# Shaping a nanobody against a PD(D/E)XK endonuclease domain-containing protein

A histidine on a helix, flanked by a lysine and a phenylalanine, marked the site on this target, a PD(D/E)XK endonuclease domain-containing protein. Its ring offered both a flat face and hydrogen-bonding edges. All structures and binding effects here were computed, and none was measured.

Target sequence: MTSLIRNRNQVKQVIDFTGVQNGNMHPSDVDFVLEFDNHVLILGEVKRKYNKIPTGQKLILERIIDKWGEGGIALKVEHEYKDDKTNIPLDECVVTARYYKGNWTYFKEPKNFISYINKIGKHFNCSKCKF

Starting nanobody: QVQLVESGGGLVQAGASLRLSCAASGSTVNAPLSRMGWYRQAPGKQRELVAAITNAFGSTNYADSVKGRFTISRDRAKNMVYLQMNSLKPEDTAVYYCNFDAMPGPEDEESWGQGTQVTVSS

A model of the two together, with the target as the first chain:
């Protein structure tokens, strides 16, 4: 399998938000975006198990997804890597929560990331939304 | 668990109309991230989607072979889903199954009815 991490040296550089700030306003990032044919939009935050999405970042996800409308979902995705130097393979992660139409749903049982994405694709009849 | 009961199948001539009904019951019938729909299976063929309607937005999706002839609709107050089938063709002959599919988050929640036979004679 060919890695999708482009330019590994450049990926190790962090983007420093210092200087693009007005009080509490500063750039935010999203760990991943999947968008399919202007139909399905999936925004994701990847966290170590038990970590929470910060309130400000959670609000940004909610606002973007709500503007997208039907087909827009935000996901909380978790991993159990404790070493902050290990690359996190997204296909080994699990989905533990989702945001849709004003509501966060937290799962009692985590769902495999690929399986959950494929179910979203089936639900919206979006044939390109599968892996 | 959602329970689904279909009705409205039968034997009709080509060009006729039928209306299929599906009554849904259960605690998750109104899950926002859910859909109901109709699949069909002809003898020797795989089950295929005919039409679906989402709960939250009411968006519809149709198989190409039925576009313009079939209409799916939902009565949320009665938890009913309907398939109006106009201009029926012999190729529409199949067992039609009502389907409920929800992603409320904890587990895959998919339910099927027992099916209703539609036979279209030439």
């Amino acid at each position: 399998m060919t890695s999708l991490i482009r330019n590994r040296n450049q990926v190790k550089q962090v983007i420093d938000f210092t200087g693009v700030q007005n009080g509490n306003m500063h750039p935010s990032d999203v760990d991943f975006v999947l968008e399919f044919d202007n139909h399905v939009l999936i925004l994701g935050e990847v966290k170590r198990k038990y970590n929470k999405i910060p309130t400000g970042q959670k609000l940004i996800l909610e606002r973007i997804i709500d503007k997208w409308g039907e087909g827009g979902i935000a996901l909380k995705v978790e991993h159990e890597y404790k070493d902050d130097k290990t690359n996190i393979p997204l296909d080994e992660c699990v989905v533990t929560a989702r945001y849709y139409k004003g509501n966060w749903t937290y799962f009692k049982e985590p769902k495999n990331f690929i399986s959950y994405i494929n179910k979203i694709g089936k639900h919206f009849n979006c044939s390109k939304c599968k892996f | 668990q959602v329970q689904l009961v279909e009705s409205g199948g039968g034997l009709v001539q080509a060009g006729a109309s039928l209306r299929l009904s599906c009554a849904a019951s259960g605690s998750t019938v109104n899950a926002p991230l859910s859909r109901m729909g109709w699949y069909r299976q002809a003898p020797g063929k795989q089950r295929e989607l005919v039409a679906a309607i989402t709960n939250a937005f009411g968006s519809t999706n149709y198989a190409d072979s039925v576009k313009g002839r079939f209409t799916i609709s939902r009565d949320r107050a009665k938890n009913m889903v309907y398939l109006q089938m106009n201009s029926l063709k012999p190729e529409d002959t199949a067992v039609y199954y009502c389907n409920f599919d929800a992603m409320p988050g904890p587990e895959d929640e998919e339910s099927w009815g027992q099916g209703t036979q539609v036979t279209v004679s030439s």

Residues were numbered sequentially along each chain, without an antibody scheme. Every mutation lay in the nanobody's binding loops, CDR1 to CDR3, and the contact partners named belong to the target. Each mutant was compared with the template, the best design up to that point.

## 1. Ala102Ser

Ala102 in CDR3 had no assignable contacts, since the starting nanobody could not be placed reliably. Serine was predicted to improve binding, and this mutant became the template. Ser102 made no consistent contact with the target, so the contacts did not explain the gain.

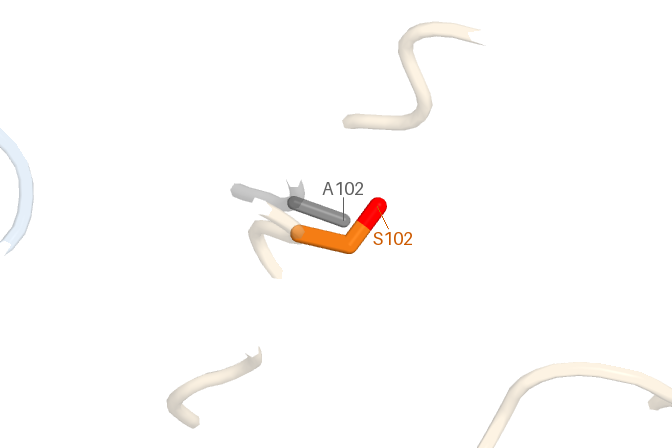
Ala102Ser, with the old side chain gray and the new one orange; target residues, blue in close-ups, were too distant to be drawn. These views use one predicted model apiece and draw its polar contacts as dashes; some don't hold up in repeat predictions, and the text doesn't count them.

## 2. Phe57Tyr/Pro104Ser

Phe57 in CDR2 rested on target Gly69 and Glu70. Pro104 in CDR3 lay against Tyr116 and Lys119, with backbone hydrogen bonds to Arg98 and Tyr116. The predicted effect was positive, and both mutations were kept.

Tyr57 additionally reached target Lys101, while the Ser104 backbone bonded to Arg98 and Thr105. Among other shifts, binder Met103 gained a backbone hydrogen bond to Arg98, and binder Glu107 met Lys108. Removing proline's constraint may have let CDR3 settle better, although neither mutation was tested alone.

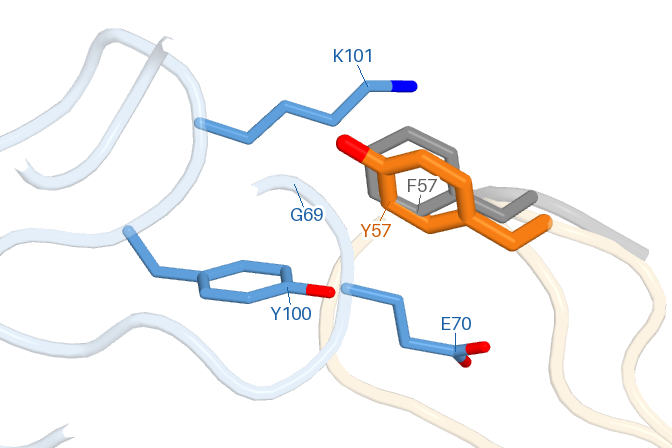
Phe57Tyr with target Gly69, Glu70, Tyr100 and Lys101.

## 3. Pro32Tyr/Ser59Arg

Pro32 in CDR1 grazed target Tyr100 and Lys101, and Ser59 in CDR2 hydrogen-bonded to Glu70. The modelled interaction got weaker, so the template stayed. Tyr32 leaned on Lys101, Arg59 bonded to His39 and touched Glu70, and binder Asp101 gained a salt bridge with Lys119. These seemingly useful contacts left the decline unexplained.

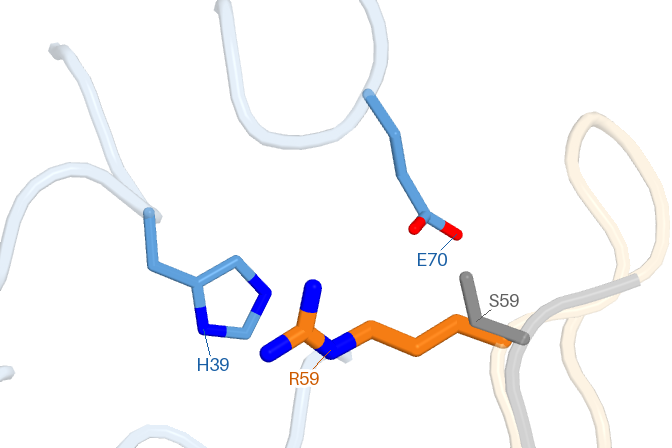
Ser59Arg beside target His39 and Glu70.

## 4. Leu33Val/Ser104Arg

Leu33 in CDR1 nestled among target Arg98, Tyr100, His123 and Phe124, while the Ser104 backbone bonded to Arg98 and Thr105. The pair was predicted to impair binding severely and was dropped. No reliable binding arrangement emerged. Valine may have underfilled the aromatic patch, or the new arginine may have been repelled by target Arg98.

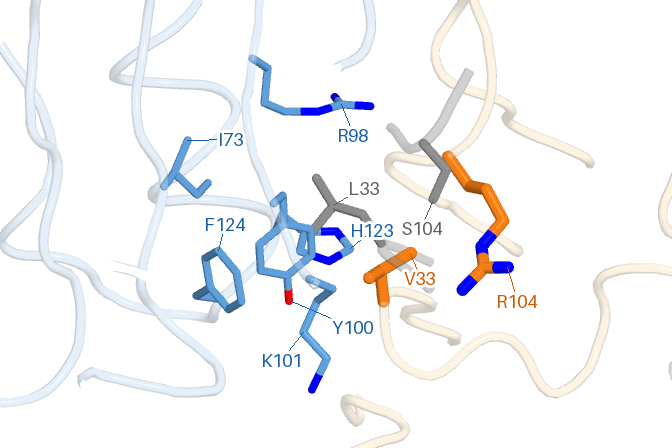
Leu33Val/Ser104Arg with target residues including Arg98, Tyr100, His123 and Phe124.

## 5. Met103Gln

Met103 in CDR3 lay against the target's helical residues Tyr116, Lys119, Ile120 and His123, its backbone bonded to Arg98. The predicted effect of glutamine was strongly negative, and methionine stayed. The mutant could not be positioned with confidence. Because glutamine roughly preserved the length, its polar amide was the likely problem on this largely nonpolar surface.

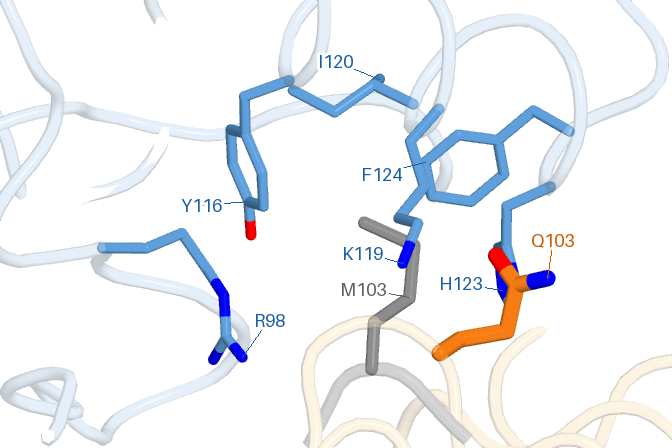
Met103Gln laid onto the template's pose, with target Arg98, Tyr116, Lys119, Ile120, His123 and Phe124.

## 6. Arg35Asp/Asp108Glu

Arg35 in CDR1 touched target His123 and hydrogen-bonded to the backbone of Lys122 and His123. Asp108 in CDR3 formed a salt bridge with Lys119. The modelled interaction got much weaker, and neither mutation was kept. With no dependable complex to inspect, the cause remained open: Asp35 may have been too short and polar to cover the histidine, or the longer Glu108 may have misplaced its charge.

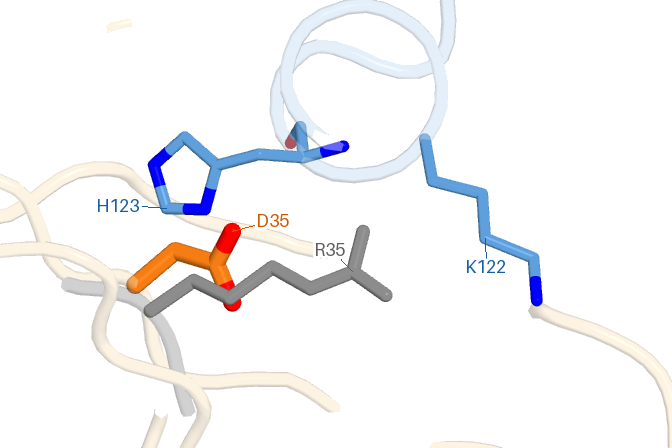
Arg35Asp near target Lys122 and His123.

## 7. Leu33Tyr/Ala56Trp

Leu33 occupied the patch of target Arg98, Tyr100, His123 and Phe124, and Ala56 in CDR2 touched Lys101. These mutations were predicted to impair binding greatly and were discarded. The nanobody's position became uncertain. Crowding by either large ring was a plausible cause.

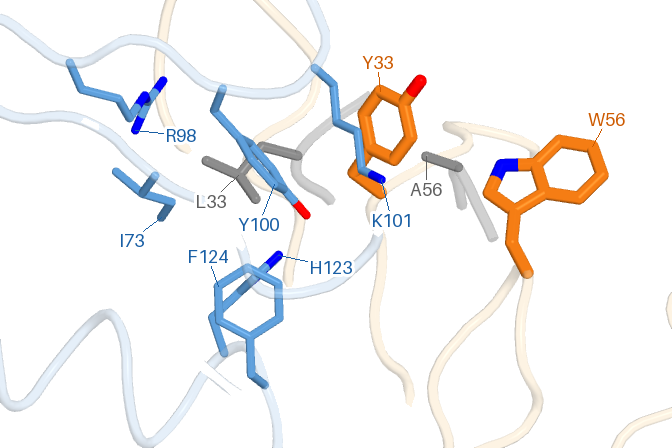
Leu33Tyr/Ala56Trp with target residues including Tyr100, Lys101, His123 and Phe124.

## 8. Met103Ser/Ser104Tyr

Met103 covered the target helix around Ile120, and both it and Ser104 made backbone hydrogen bonds to Arg98. The predicted effect was sharply negative, leaving the template unchanged. No trustworthy placement was found. Serine probably gave up methionine's nonpolar packing, though the bulk of Tyr104 could also have interfered.

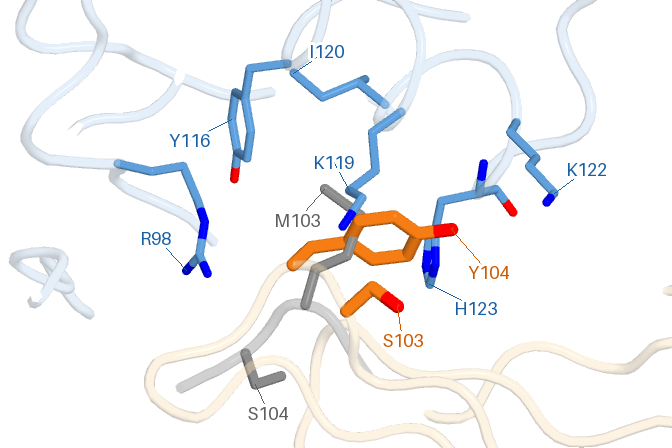
Met103Ser/Ser104Tyr laid onto the template's pose, with target residues including Arg98, Tyr116, Ile120 and His123.

## 9. Asp108Gln

Binder Asp108 lay against target Lys119 and paired with its charge. Glutamine was predicted to impair binding, so aspartate remained. Gln108 only brushed Lys119. Nearby, binder Glu107 moved its salt bridge from target Lys108 to Lys111, which also bonded to the backbone of binder Pro106. This rearrangement apparently failed to make up for the lost negative charge.

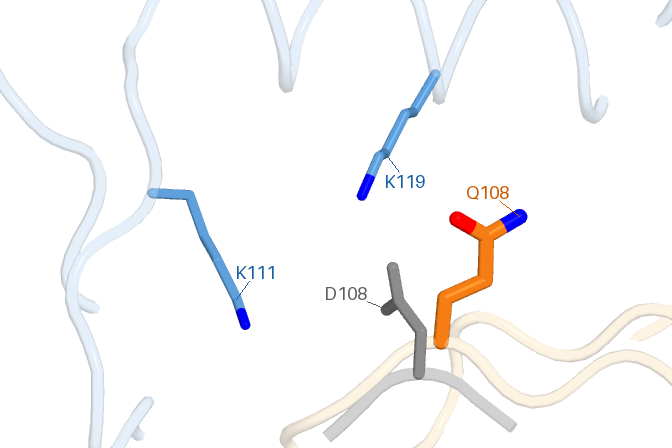
Asp108Gln with target Lys111 and Lys119.

## 10. Ser34Asn/Glu107Phe

Ser34 in CDR1 made marginal contact with target His123, while Glu107 in CDR3 formed a salt bridge with Lys108. The modelled interaction became far weaker, and the pair was set aside. The complex was too uncertain to assign contacts. Losing an acid beside the target's lysines was a reasonable explanation, but a contribution from Asn34 could not be excluded.

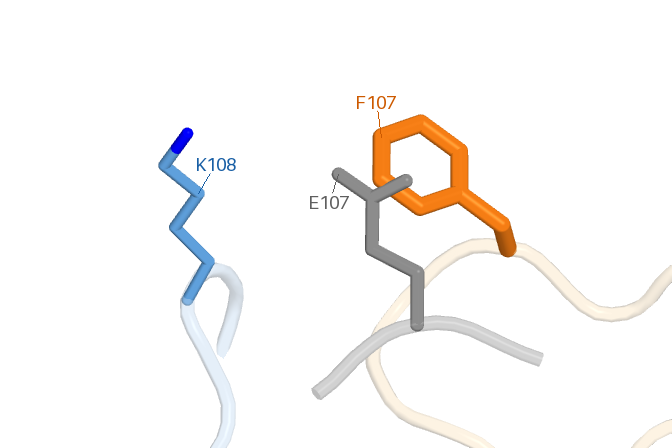
Glu107Phe beside target Lys108.

## 11. Arg35Leu

Arg35 rested on target His123 and hydrogen-bonded to the backbone there and at Lys122. Leucine was predicted to improve binding and entered the template.

Leu35 packed against both residues without those bonds. Binder Thr54 moved from Glu70 to His123, Pro32 settled on Tyr100, and Ala56 reached Phe124, while Leu33 lost contact with His123. Nonpolar packing, perhaps aided by removing a positive charge near Lys122, seemed to be worth more than the hydrogen bonds.

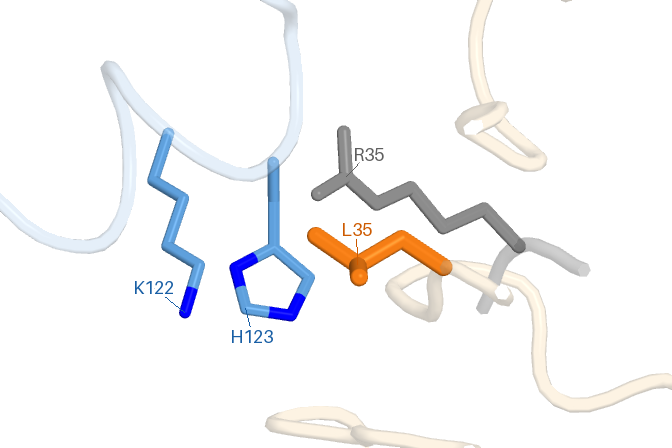
Arg35Leu with target Lys122 and His123.

## 12. Leu35Phe/Ser59Glu

Leu35 contacted target Lys122 and His123, and Ser59 now lay against Asn125. Predicted binding was essentially unchanged, and the template was retained. Phe35 kept the same partners, and Glu59 hydrogen-bonded to His39. Binder Asp101 traded its salt bridge with Lys122 for a hydrogen bond to His123. Position 35 appeared to tolerate a larger hydrophobe, although opposing effects might have cancelled.

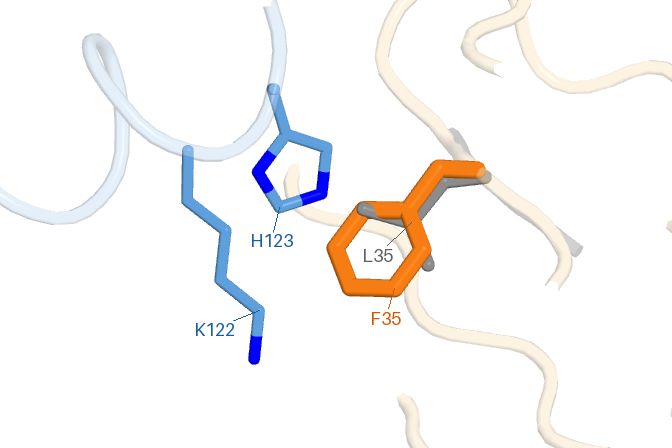
Leu35Phe with target Lys122 and His123.

## 13. Met103Phe

Met103 still sat against target Tyr116, Lys119, Ile120 and His123. With phenylalanine the modelled interaction got much weaker, and the mutation was rejected. No convincing bound arrangement remained. Hydrophobicity alone seemed insufficient, possibly because a rigid ring could not follow the surface as a flexible chain did.

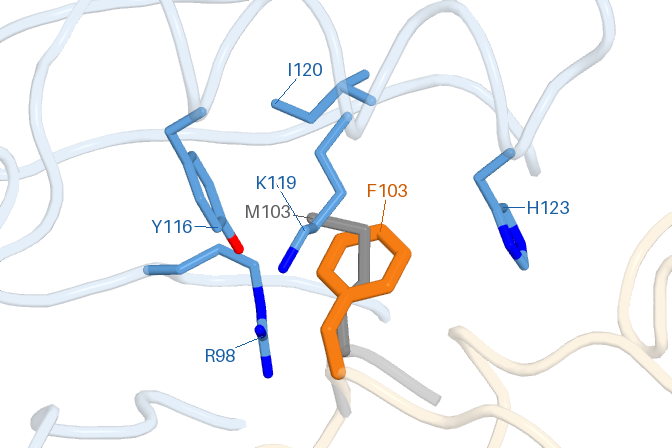
Met103Phe among target Arg98, Tyr116, Lys119, Ile120 and His123.

## 14. Met103Tyr

Tyrosine next replaced Met103 on the same helical surface, from target Tyr116 to His123. The predicted effect was strongly negative, and methionine was again retained. This mutant also lacked a reliable placement. As with phenylalanine, ring shape was the likely obstacle, and a hydroxyl offered no rescue.

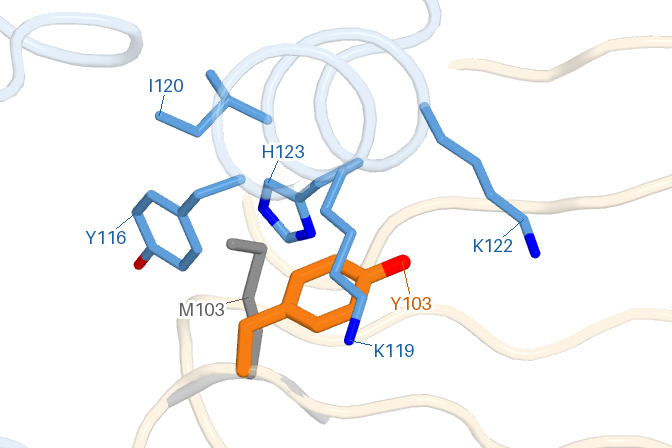
Met103Tyr among target Tyr116, Lys119, Ile120, Lys122 and His123.

## 15. Leu33Ile/Tyr57Phe

Leu33 touched target Arg98, Tyr100 and Phe124. Tyr57 lay against His39, Glu70, Gly71 and Phe124 and hydrogen-bonded to the backbone of His39 and Gly71. The pair was predicted to improve binding, and both mutations were carried forward.

Ile33 added His123 to leucine's partners. Phe57, the original residue, lost the hydroxyl's bonds but kept the packing and its own backbone bond to Glu70. Isoleucine's branching may have suited the patch, and the hydroxyl seemed dispensable, but the credit could not be divided.

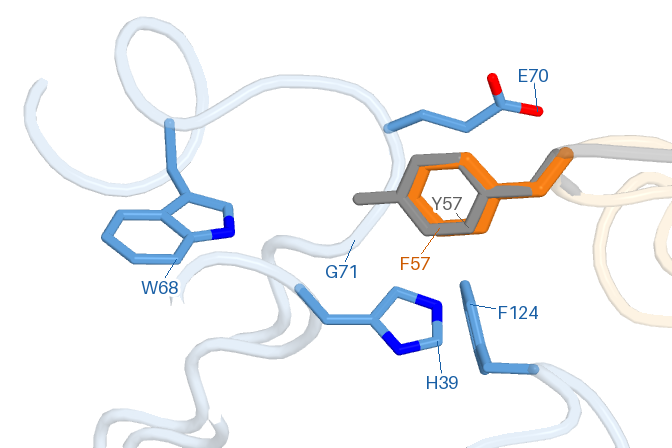
Tyr57Phe with target His39, Trp68, Glu70, Gly71 and Phe124.

## 16. Asp101Asn

Asp101 in CDR3 formed a salt bridge with target Lys122. The predicted effect of asparagine was negative, so aspartate stayed. Asn101 hydrogen-bonded to His123 instead. Since size hardly changed, the lost charge pairing was the probable cause.

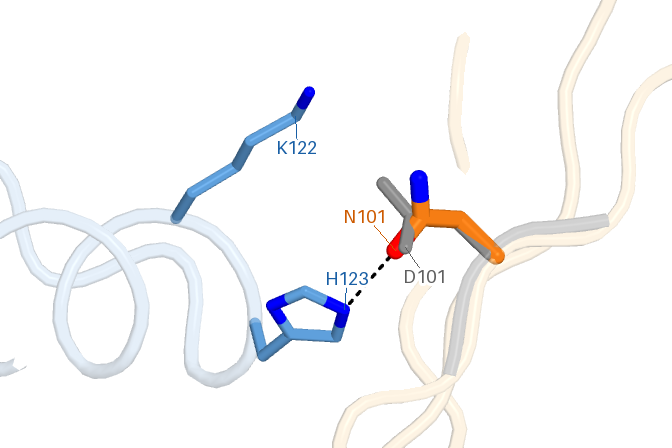
Asp101Asn near target Lys122 and His123.

## 17. Leu35Tyr/Met103Phe

Leu35 and Met103 shared target His123, the former also touching Lys122 and the latter Tyr116, Lys119 and Ile120. The mutant was predicted to impair binding heavily and was not adopted. Its contacts could not be established. Met103Phe had been very unfavorable alone and probably sufficed here, leaving the effect of Tyr35 unknown.

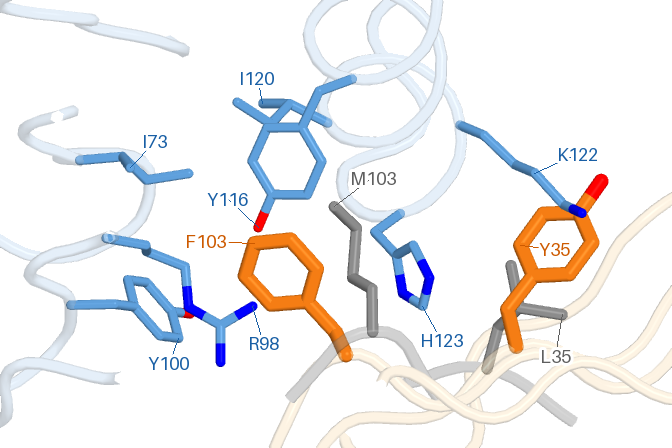
Leu35Tyr/Met103Phe with target residues including Tyr116, Ile120, Lys122 and His123.

## What the predictions favored

The best design was mutant 15, which differed from the start by Leu33Ile/Arg35Leu/Ala102Ser/Pro104Ser. Its predicted binding was far better than the starting nanobody's, with moderate confidence in the modelled interface.

Final sequence: QVQLVESGGGLVQAGASLRLSCAASGSTVNAPISLMGWYRQAPGKQRELVAAITNAFGSTNYADSVKGRFTISRDRAKNMVYLQMNSLKPEDTAVYYCNFDSMSGPEDEESWGQGTQVTVSS

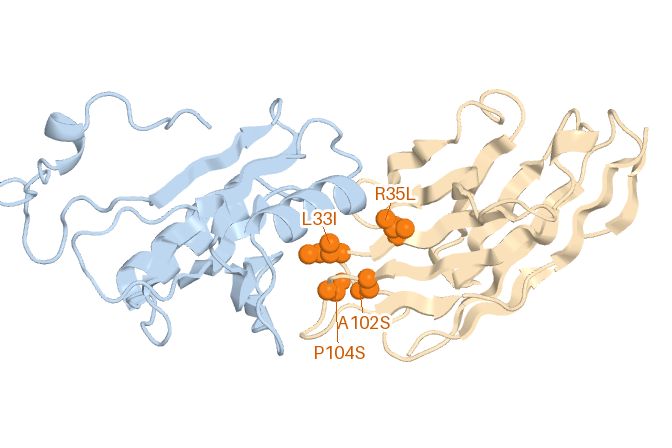
The final complex, with the target pale blue, the nanobody pale orange and side chains differing from the start as orange spheres.

The predictions favored nonpolar side chains around target His123: a flexible methionine at binder position 103, a medium-sized aliphatic residue such as isoleucine at 33, and leucine, or possibly phenylalanine, at 35. An aromatic ring at 57 extended the interface over target His39, Glu70 and Phe124. Serine was favored at 102 and, with less direct evidence, at 104, whose backbone joined that of Met103 in bonding to target Arg98.

The target's lysines were best matched by acids in CDR3: Asp101 with Lys122, Asp108 with Lys111 and Lys119, and probably Glu107 with Lys108. The clearest changes to avoid were a ring or a polar side chain at binder position 103 and a neutral amide at 101 or 108. Valine or tyrosine at 33, aspartate at 35 and bulky residues at 104 also looked unfavorable, but were seen only in double mutants.